# Edits to a minibinder for a CheW-like domain-containing protein

The target is a CheW-like domain-containing protein from Candidatus Dojkabacteria bacterium.

Target sequence: MEFKKISKNSIQIKPTNSLKVMLEVDSNGYYSLKVVEGDDISSLDRPGEYGIKGLHFVLLEDKSEDFQGKPNVASVSDTLYLNIVILGKNFELSKEAIDKMPDANIVVAPLVNDSKLKGILRKIGPEFIVFVEDFAGFTPDDKTKSGVQSDYPLAAEDSKINITEKDLSEDEDSSTTSYLLK

Starting binder, 64 residues: MEIEGITLDIAEYDGDLYVEAEDDDNKVYLIVFPNGDYQAPFERAEAKNRRPFILRVKEILKRL

This is the structural model for those sequences.
């Protein structure tokens, strides 16, 4: 599975060479997804569960004071055990939101040095974290990266991160591996 | 109807299947499209991962 940052407000996930998931985040932290395979484009912008091209999506609106009918957290799962949770501006997830999504092996999160994000990352317990630099309105300063690295040493920094099923450990006590997506 | 412990209520409209499916632990309202894609709105505040149940319902539907 390939991860790319397209812009400050957009990431691309490629489960296969032919299939793209494009996620865009607006200034309020709401998600819009497109699932693209050749000329086939499916757009997702409402909370719900969806199956598209063999992928399972859970789109949630969590901790909204007024329900807008727009998702602010999402999960993407393939037909195997690869489960991704994508955190944006609203990363302080409720227990209900965590329970509605498949258990994540991979968390995509903004690069922010925040104890509440770290708390959620510990609660989810993924094998991999993909921190996205300058994403979802979180512009880093010169201390942001070092602050995150104090708890999550970065194994690599790249414009493109690849995580495959072969990288997943069967050992439940393996440490979390973190990446920086530039 | 009931199949494999799952209560199904199936209607077809304009080529899409509208399925209400329930067993002892799960309930889902599912729209299945001709290409096998699907969607399921959230119903009542159930705090539960429903993917395994949805996939099981889809497999049963292929046999009908």
């Amino acid at each position: 599975m390939e991860f790319k940052k397209i812009s400050k407000n957009s990431i691309q996930i490629k489960p296969t060479n032919s299939l793209k998931v494009m996620l865009e985040v607006d200034s309020n932290g709401y998600y819009s997804l497109k699932v693209v395979e050749g000329d086939d484009i499916s757009s997702l912008d409402r909370p719900g569960e969806y199956g598209i091209k063999g992928l399972h999506f859970v789109l949630l609106e969590d901790k909204s004071e007024d329900f807008q009918g727009k998702p602010n957290v999402a999960s993407v799962s393939d037909t195997l055990y690869l489960n991704i949770v994508i955190l944006g501006k609203n990363f302080e997830l409720s227990k209900e939101a965590i329970d509605k999504m498949p258990d994540a092996n991979i968390v995509v999160a903004p690069l922010v040095n925040d104890s509440k994000l770290k708390g959620i990352l510990r609660k989810i317990g993924p094998e991999f974290i993909v921190f996205v630099e300058d994403f979802a309105g979180f512009t880093p300063d010169d201390k942001t990266k070092s602050g995150v690295q104090s708890d999550y040493p970065l194994a690599a920094e790249d414009s493109k991160i690849n995580i495959t099923e072969k990288d997943l450990s069967e050992d439940e006590d393996s440490s979390t591996t973190s990446y920086l997506l530039k | 109807m009931e199949i494999e412990g799952i209560t199904l209520d199936i209607a077809e409209y304009d080529g899409d299947l509208y399925v209400e499916a329930e067993d002892d632990d799960n309930k889902v309202y599912l729209i299945v499209f001709p290409n096998g894609d699907y969607q399921a709105p959230f119903e009542r505040a159930e705090a539960k991962n429903r993917r395994p149940f949805i996939l099981r319902v889809k497999e049963i539907l292929k046999r009908l």

Structures and outcomes alike are computed, not measured: a model scores each predicted interface, and the changes in binding are read from those scores.

## R50M

What happens when R50, on the binder's helix, becomes M, with the starting design as the running best?

The design underperforms in silico, so the starting design stays the running best. R50 packs on the target's E49 and forms a salt bridge with it. M50 still packs there, but it has no charge to offer an acidic residue, which probably accounts for part of the loss. The binder also shifts in its predicted pose. Binder N49 loses its backbone pairing with target D99 and its packing on M101 and P102. In return, binder F42 pairs through its backbone with target P47, and binder E43 forms a salt bridge with target R46. These gains do not make up the difference.

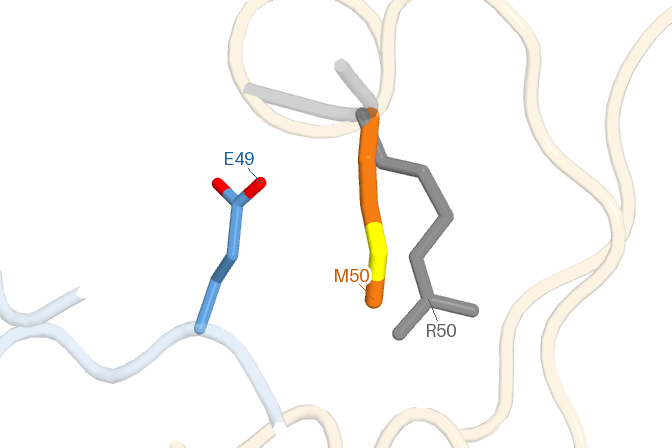
Close-up of R50M, with the old side chain in gray, the new one in orange and the target's E49 in blue, the old binder laid onto the new pose. Here and below, any dashes link polar atoms that lie close in one sampled model; the text goes by what most predictions agree on, which may be fewer bonds.

## Y38S, N49D, R51L

Can the binder take S at Y38 on its fifth strand, together with D at N49 and L at R51 on the helix?

The predicted effect is strongly negative, and none of the three edits is carried forward. In the running best, Y38 packs on target Y50, G51 and H56, hydrogen-bonds to H56 and pairs through its backbone with G51. N49 pairs with D99 and packs on M101 and P102, while R51 packs on H56 and its side chain bonds to the backbone of D78. The model places none of the new side chains reliably, so their contacts can't be compared. S is far smaller than Y and has no ring, so lost packing at 38 is a likely contributor, but the three edits cannot be separated.

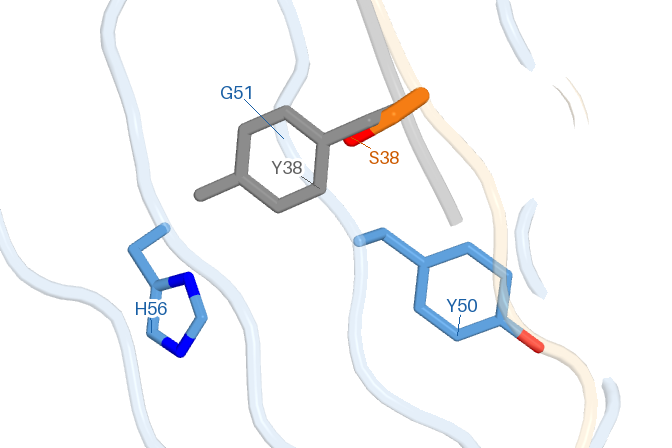
Close-up of Y38S with the target's Y50, G51 and H56.

## E46Q, N49R, I54M

What if loop residue E46 becomes Q while, on the helix, N49 becomes R and I54 becomes M?

This design ranks far lower than the running best, which remains the starting design. E46 makes only a marginal contact with target K100, and Q46 would give up the negative charge that suits a lysine. N49 has the backbone pairing with D99 and the packing on M101 and P102, and I54 packs on E49. R49 is much bulkier than N49, which may be hard to fit there. That is only an inference: the new side chains have no dependable predicted positions, and the blame can't be divided among the edits.

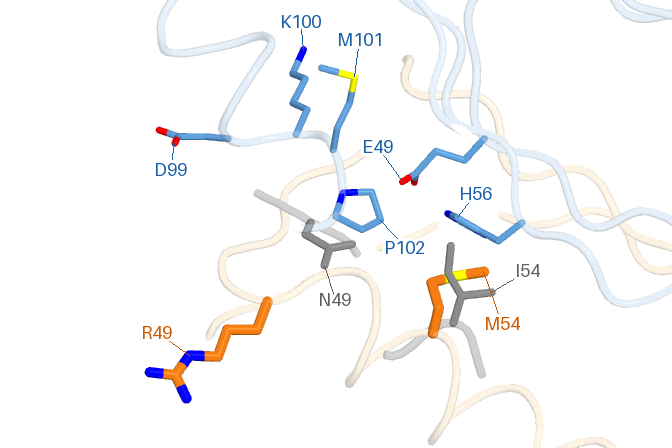
Close-up of N49R and I54M with the target's E49, H56, D99, K100, M101 and P102, the variant laid onto the earlier design's pose.

## F42M, R50K

Could M replace F42 on the fifth strand while K replaces R50 on the helix?

In silico the pair underperforms, and the running best is unchanged. F42 spreads over target P47, G48, E49, L60 and K100. M42 packs only on P47 and G48, though it gains a backbone pairing with P47. K50 packs on E49 and reaches it with a backbone hydrogen bond, but the salt bridge made by R50 is no longer seen. N49 again loses its contacts with D99, M101 and P102. Replacing a broad aromatic ring with a slimmer side chain may explain some of the lost packing, but neither edit can be judged alone.

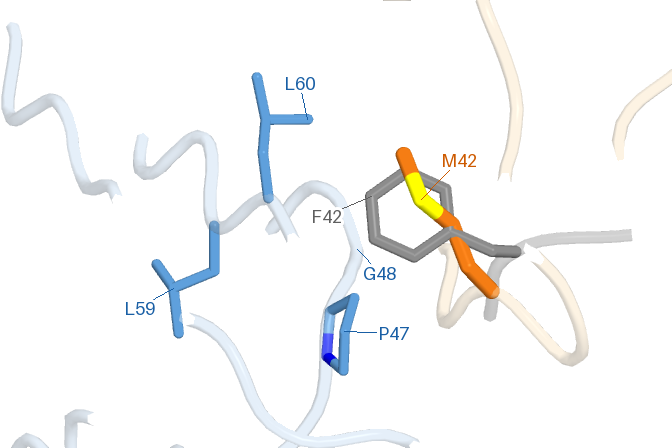
Close-up of F42M with the target's P47, G48, L59 and L60, the old binder laid onto the new pose.

## N26T, D37N, R51F

What do T at N26 on the fourth strand, N at D37 on the fifth and F at R51 on the helix do together?

The design outperforms the starting design and becomes the running best, with all three edits carried forward. Position 26 has no steady target contact before or after. N37 keeps what D37 had: packing on target G51 and I52, and a side-chain bond to the backbone of K53. The visible change is at 51. R51 packs on H56 and bonds to the backbone of D78, whereas F51 packs on H56, S77, D78, Y81 and P102, and binder L55 now packs on Y81 too. A large aromatic side chain plausibly suits this surface, which includes H56 and Y81, although the gain belongs to the three edits jointly.

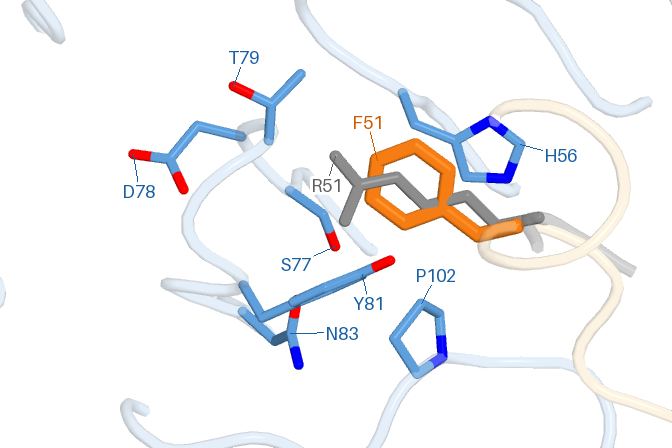
Close-up of R51F with the target's H56, S77, D78, T79, Y81, N83 and P102.

## T26N, F51K

Does it matter if position 26 returns to N and F51 becomes K?

The predicted effect is close to nil, and the running best keeps T26 and F51. N26, like T26, touches nothing steadily. K51 gives up packing on S77, D78 and Y81 but still packs on H56 and P102, and its side chain bonds to S77 and to the backbone of D78. Binder L55 loses Y81. A long, polar side chain can apparently trade packing for hydrogen bonds here, if the change at 26 isn't masking a difference.

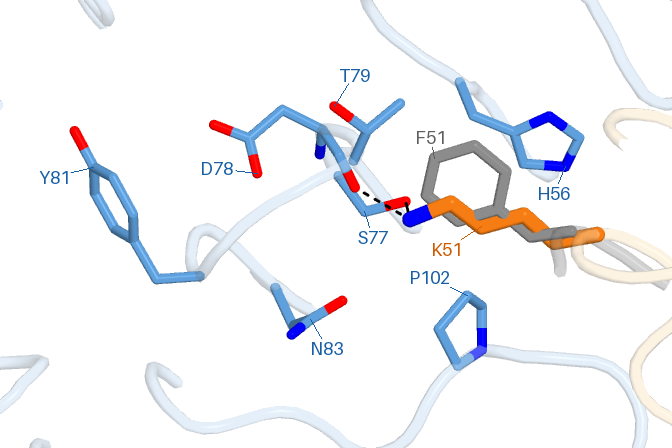
Close-up of F51K with the target's H56, S77, D78, T79, Y81, N83 and P102.

## R50Y

Can an aromatic side chain, Y, stand in for R50?

No: this single edit ranks far lower, and R50 stays in the running best. Y50 packs on target E49 and makes a backbone hydrogen bond to it, but the salt bridge is gone. A neutral ring cannot answer E49's charge as arginine does, which is a reasonable explanation for the direction of the result. N49 also loses its pairing with D99 and its packing on M101, and F51 loses Y81. Why the predicted penalty is larger than for M at this position is not clear from the contacts.

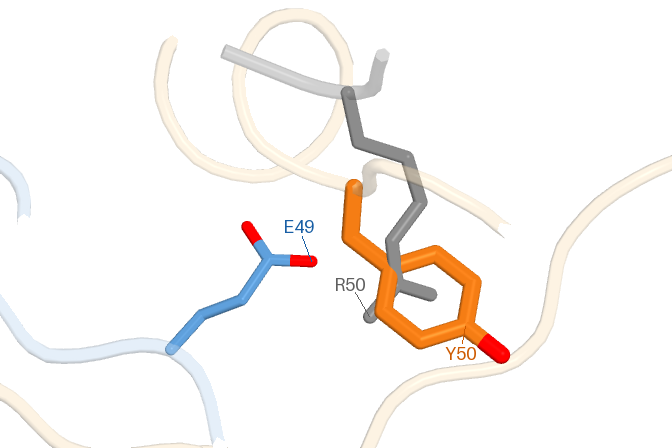
Close-up of R50Y with the target's E49.

## R50E

And what if R50 becomes E, reversing its charge?

The predicted effect is strongly negative, and the running best again keeps R50. E50 makes a backbone hydrogen bond to target E49, yet its negative side chain lies close to another negative one. Repulsion in place of a salt bridge is the likely main problem. Around it, A47 exchanges packing on E96 for packing on L60, N49 loses its pairing with D99, and F51 loses Y81.

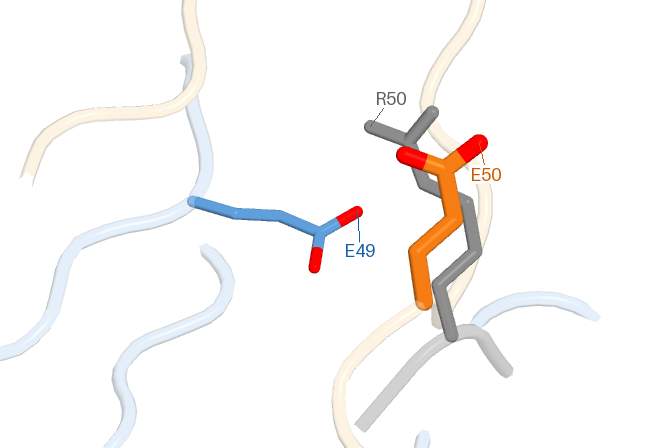
Close-up of R50E with the target's E49.

## N37D, R44K, F51H

How does the binder fare with D back at 37, K at R44 on the fifth strand and H at F51?

It underperforms the running best, and no edit is kept. D37 makes the same contacts as N37, and position 44 has no steady target contact with either residue. At 51 the difference is plain: F51 packs on H56, S77, D78, Y81 and P102, but H51 packs only on H56. H is aromatic but smaller and more polar than F, so reduced coverage is a fair inference. L55 also loses Y81, and A47 loses E96. The other two edits could still contribute.

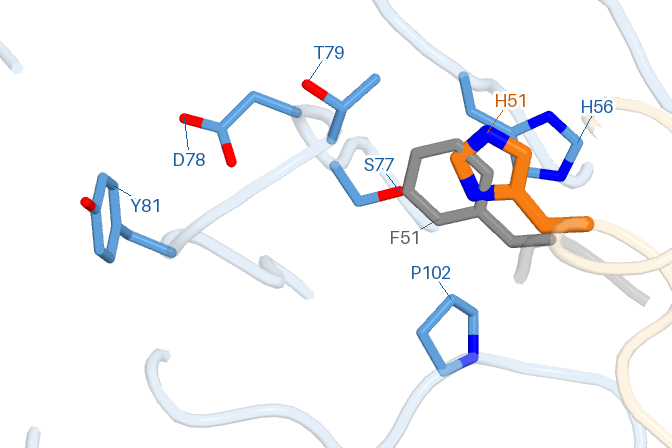
Close-up of F51H with the target's H56, S77, D78, T79, Y81 and P102.

## P41D, R44K

Can edits at P41 and R44, both on the fifth strand and both without steady target contact, change the outcome if they become D and K?

They do: the pair outperforms the running best and replaces it, so D41 and K44 are carried forward. Neither new residue gains a steady target contact. Elsewhere, F51 and L55 both pick up packing on target T79, while A47 loses E96 and N49 loses its pairing with D99 and its packing on M101. This mixed exchange does not explain the gain, and the design doesn't show which edit matters.

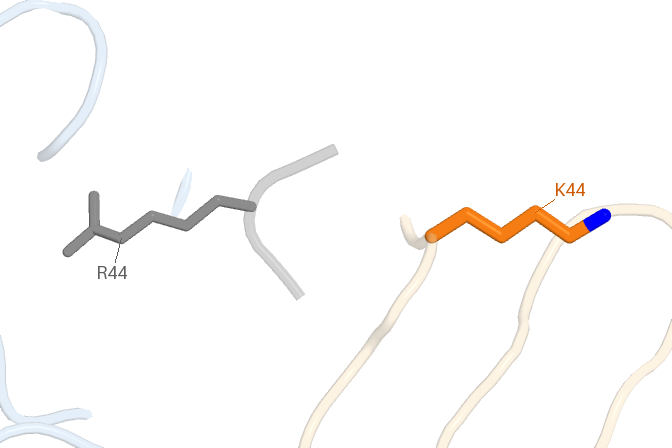
Close-up of R44K, the old binder laid onto the new pose, with no target residue close enough to be drawn.

## N37Y, A40Y, P52M

What if N37 and A40 on the fifth strand both become Y, and P52 on the helix becomes M?

The design ranks far below the running best, which is unchanged. N37 packs on G51 and I52 and bonds to the backbone of K53, A40 pairs through its backbone with E49, and P52 packs on Y81. None of the replacements has a trustworthy predicted position. Y is much larger than A, so crowding at 40 is a plausible difficulty, but the combined edits leave that unproven.

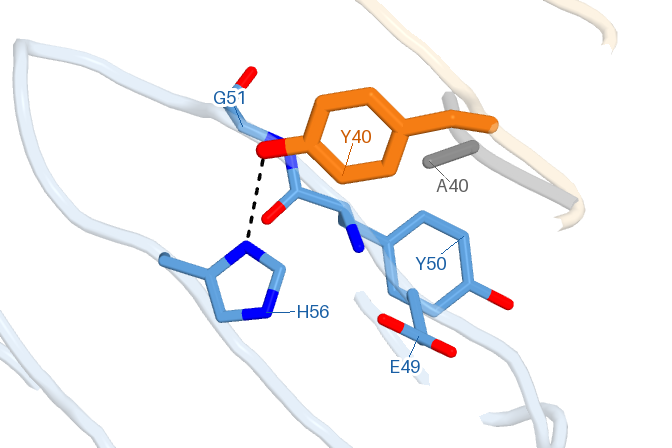
Close-up of A40Y with the target's E49, Y50, G51 and H56.

## L30M, F42Y, F51H

Would M at L30 on the fourth strand, Y at F42 and H at F51 work together?

In silico they underperform by a wide margin, and the running best stands. Position 30 has no steady target contact either way, and Y42 packs on E49 just as F42 does. H51 keeps H56 and S77 but loses D78 and T79. The smaller ring's reduced coverage may contribute, yet the contacts listed seem too little to explain so large a drop.

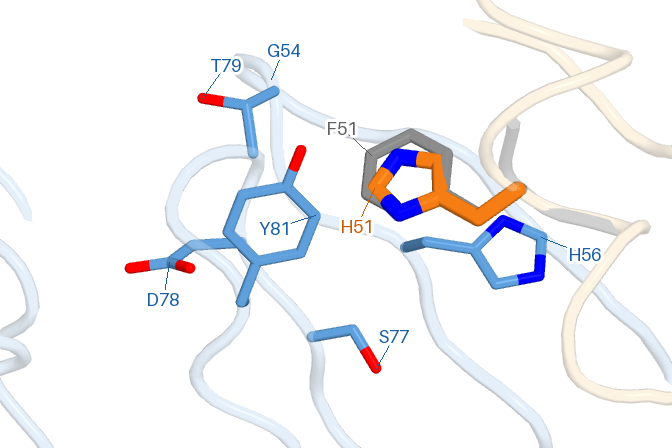
Close-up of F51H with the target's G54, H56, S77, D78, T79 and Y81.

## Q39S, A40M

Can neighbors Q39 and A40 on the fifth strand become S and M?

The predicted effect is strongly negative, and both original residues stay. Q39 packs on target Y50, and A40 pairs through its backbone with E49. The model gives no reliable placement for S39 or M40. S offers less surface to Y50, and M is bulkier than A beside the strand pairing; either could hurt, and this design cannot tell them apart.

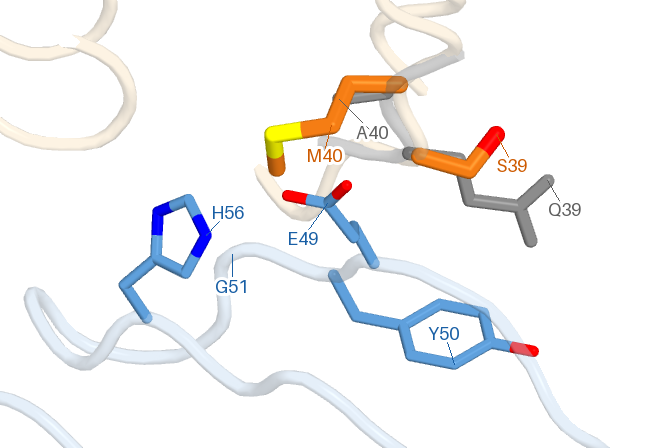
Close-up of Q39S and A40M with the target's E49, Y50, G51 and H56.

## Y38N, P52V

What follows when Y38 becomes N and P52 becomes V?

The design ranks lower than the running best, so neither edit is kept. N38 retains the backbone pairing with G51 but loses the packing on Y50, G51 and H56 and the hydrogen bond to H56. V52 loses P52's packing on Y81, and L55 loses T79. The missing aromatic ring at 38 is a likely part of the cost, with an unknown share due to 52.

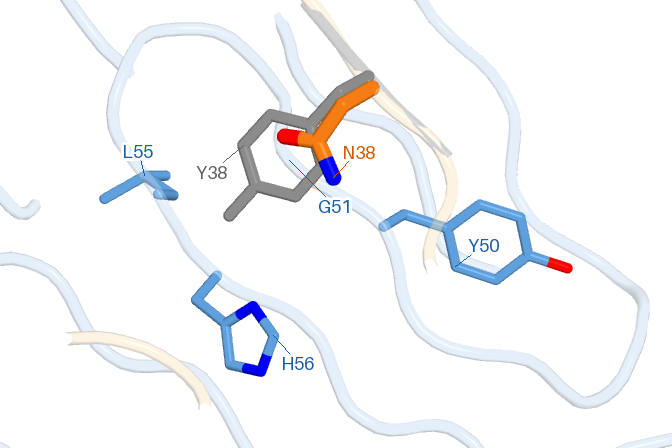
Close-up of Y38N with the target's Y50, G51, L55 and H56.

## F51N

How does N perform at position 51 when it is the only edit?

It underperforms in silico, and F51 remains in the running best. N51 packs on H56 and its side chain bonds to the backbone of D78, but packing on S77, D78 and T79 disappears. One hydrogen bond from a short side chain probably does not repay the lost coverage.

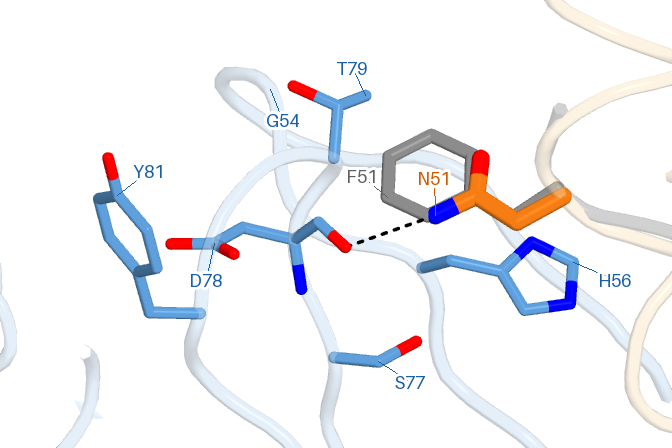
Close-up of F51N with the target's G54, H56, S77, D78, T79 and Y81.

## N37M

Does N37 need to be polar, or can M take its place?

M37 scores about level with N37, and the running best is left as it was. M37 still packs on I52 but loses G51 and the bond to the backbone of K53; R50 also loses packing on E49. M's greasy side chain may suit I52 well enough to offset the lost polar contact.

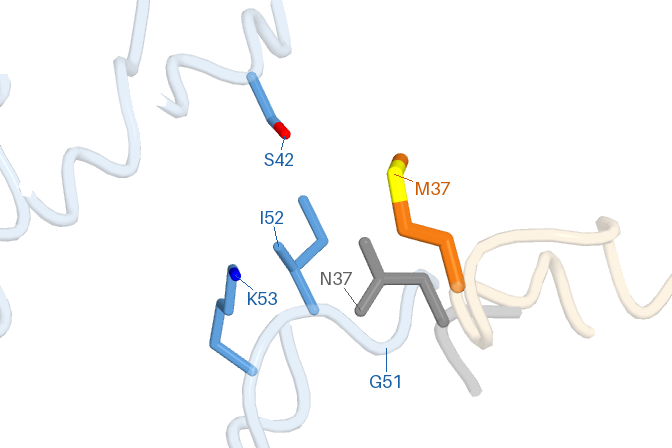
Close-up of N37M with the target's S42, G51, I52 and K53.

## A45G

Can loop residue A45, which has no steady target contact, become G?

It can: the design outperforms the running best in silico and takes its place, carrying G45 forward. G45 touches the target no more than A45 did. R50 loses packing on E49 and L55 loses T79, so the contacts do not explain the predicted gain.

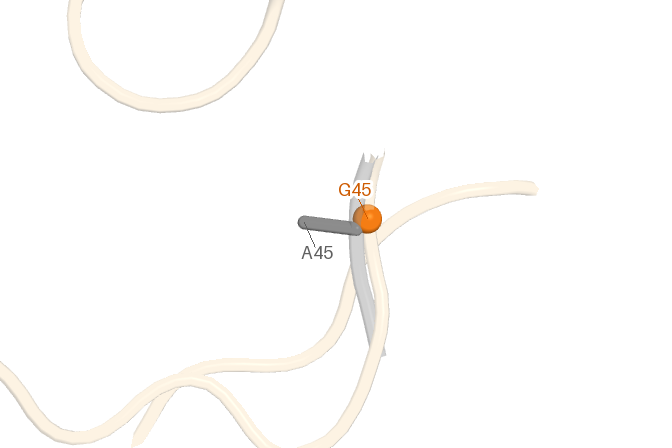
Close-up of A45G, with no target residue close enough to be drawn.

## The overall best

Which design finishes on top? It is the one carrying N26T, D37N, P41D, R44K, A45G and R51F, and it ranks far higher than the starting design in silico.

Final binder: MEIEGITLDIAEYDGDLYVEAEDDDTKVYLIVFPNGNYQADFEKGEAKNRFPFILRVKEILKRL

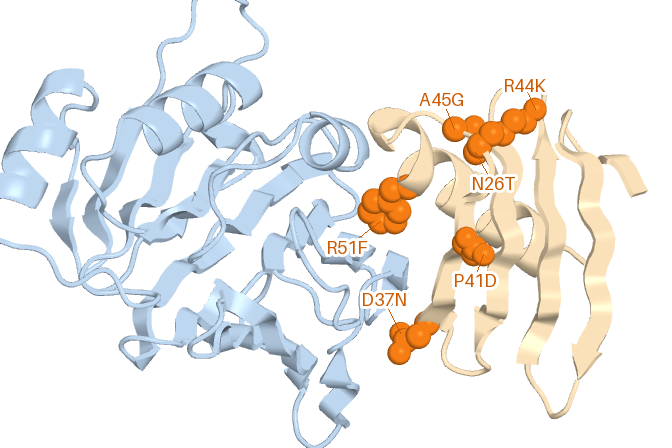
The whole final complex, with the target pale blue, the binder pale orange and the side chains that differ from the start shown as orange spheres.

## What does this target want from a binder?

The predictions favor a binder whose fifth strand lies along target E49 to K53 while its helix covers H56, S77 to T79 and Y81.

On the helix, position 50 wants R, opposite E49. M, Y and E each rank lower as single edits, and E brings like charges together. K is tested only alongside F42M, so it remains unsettled. Position 51 favors a side chain with reach: F covers the most surface, and K scores level in a paired design. N falls short alone, and H appears only in weaker combinations. P52 and L55 add packing near Y81.

On the strand, keep Y38 for Y50, G51 and H56; S and N both appear in lower-ranking combinations. Q39 and small A40 look worth keeping, though their replacements are never tested singly. Position 37 is more tolerant, since N and M score alike. F42 is a sensible choice, but its alternatives also come bundled with other edits.

Avoid losing the positive charge facing E49, or shrinking the side chain that covers H56 and its neighbors. Don't dismiss positions away from the target either: G45 helps on its own and D41 with K44 helps as a pair, for reasons the contacts do not reveal.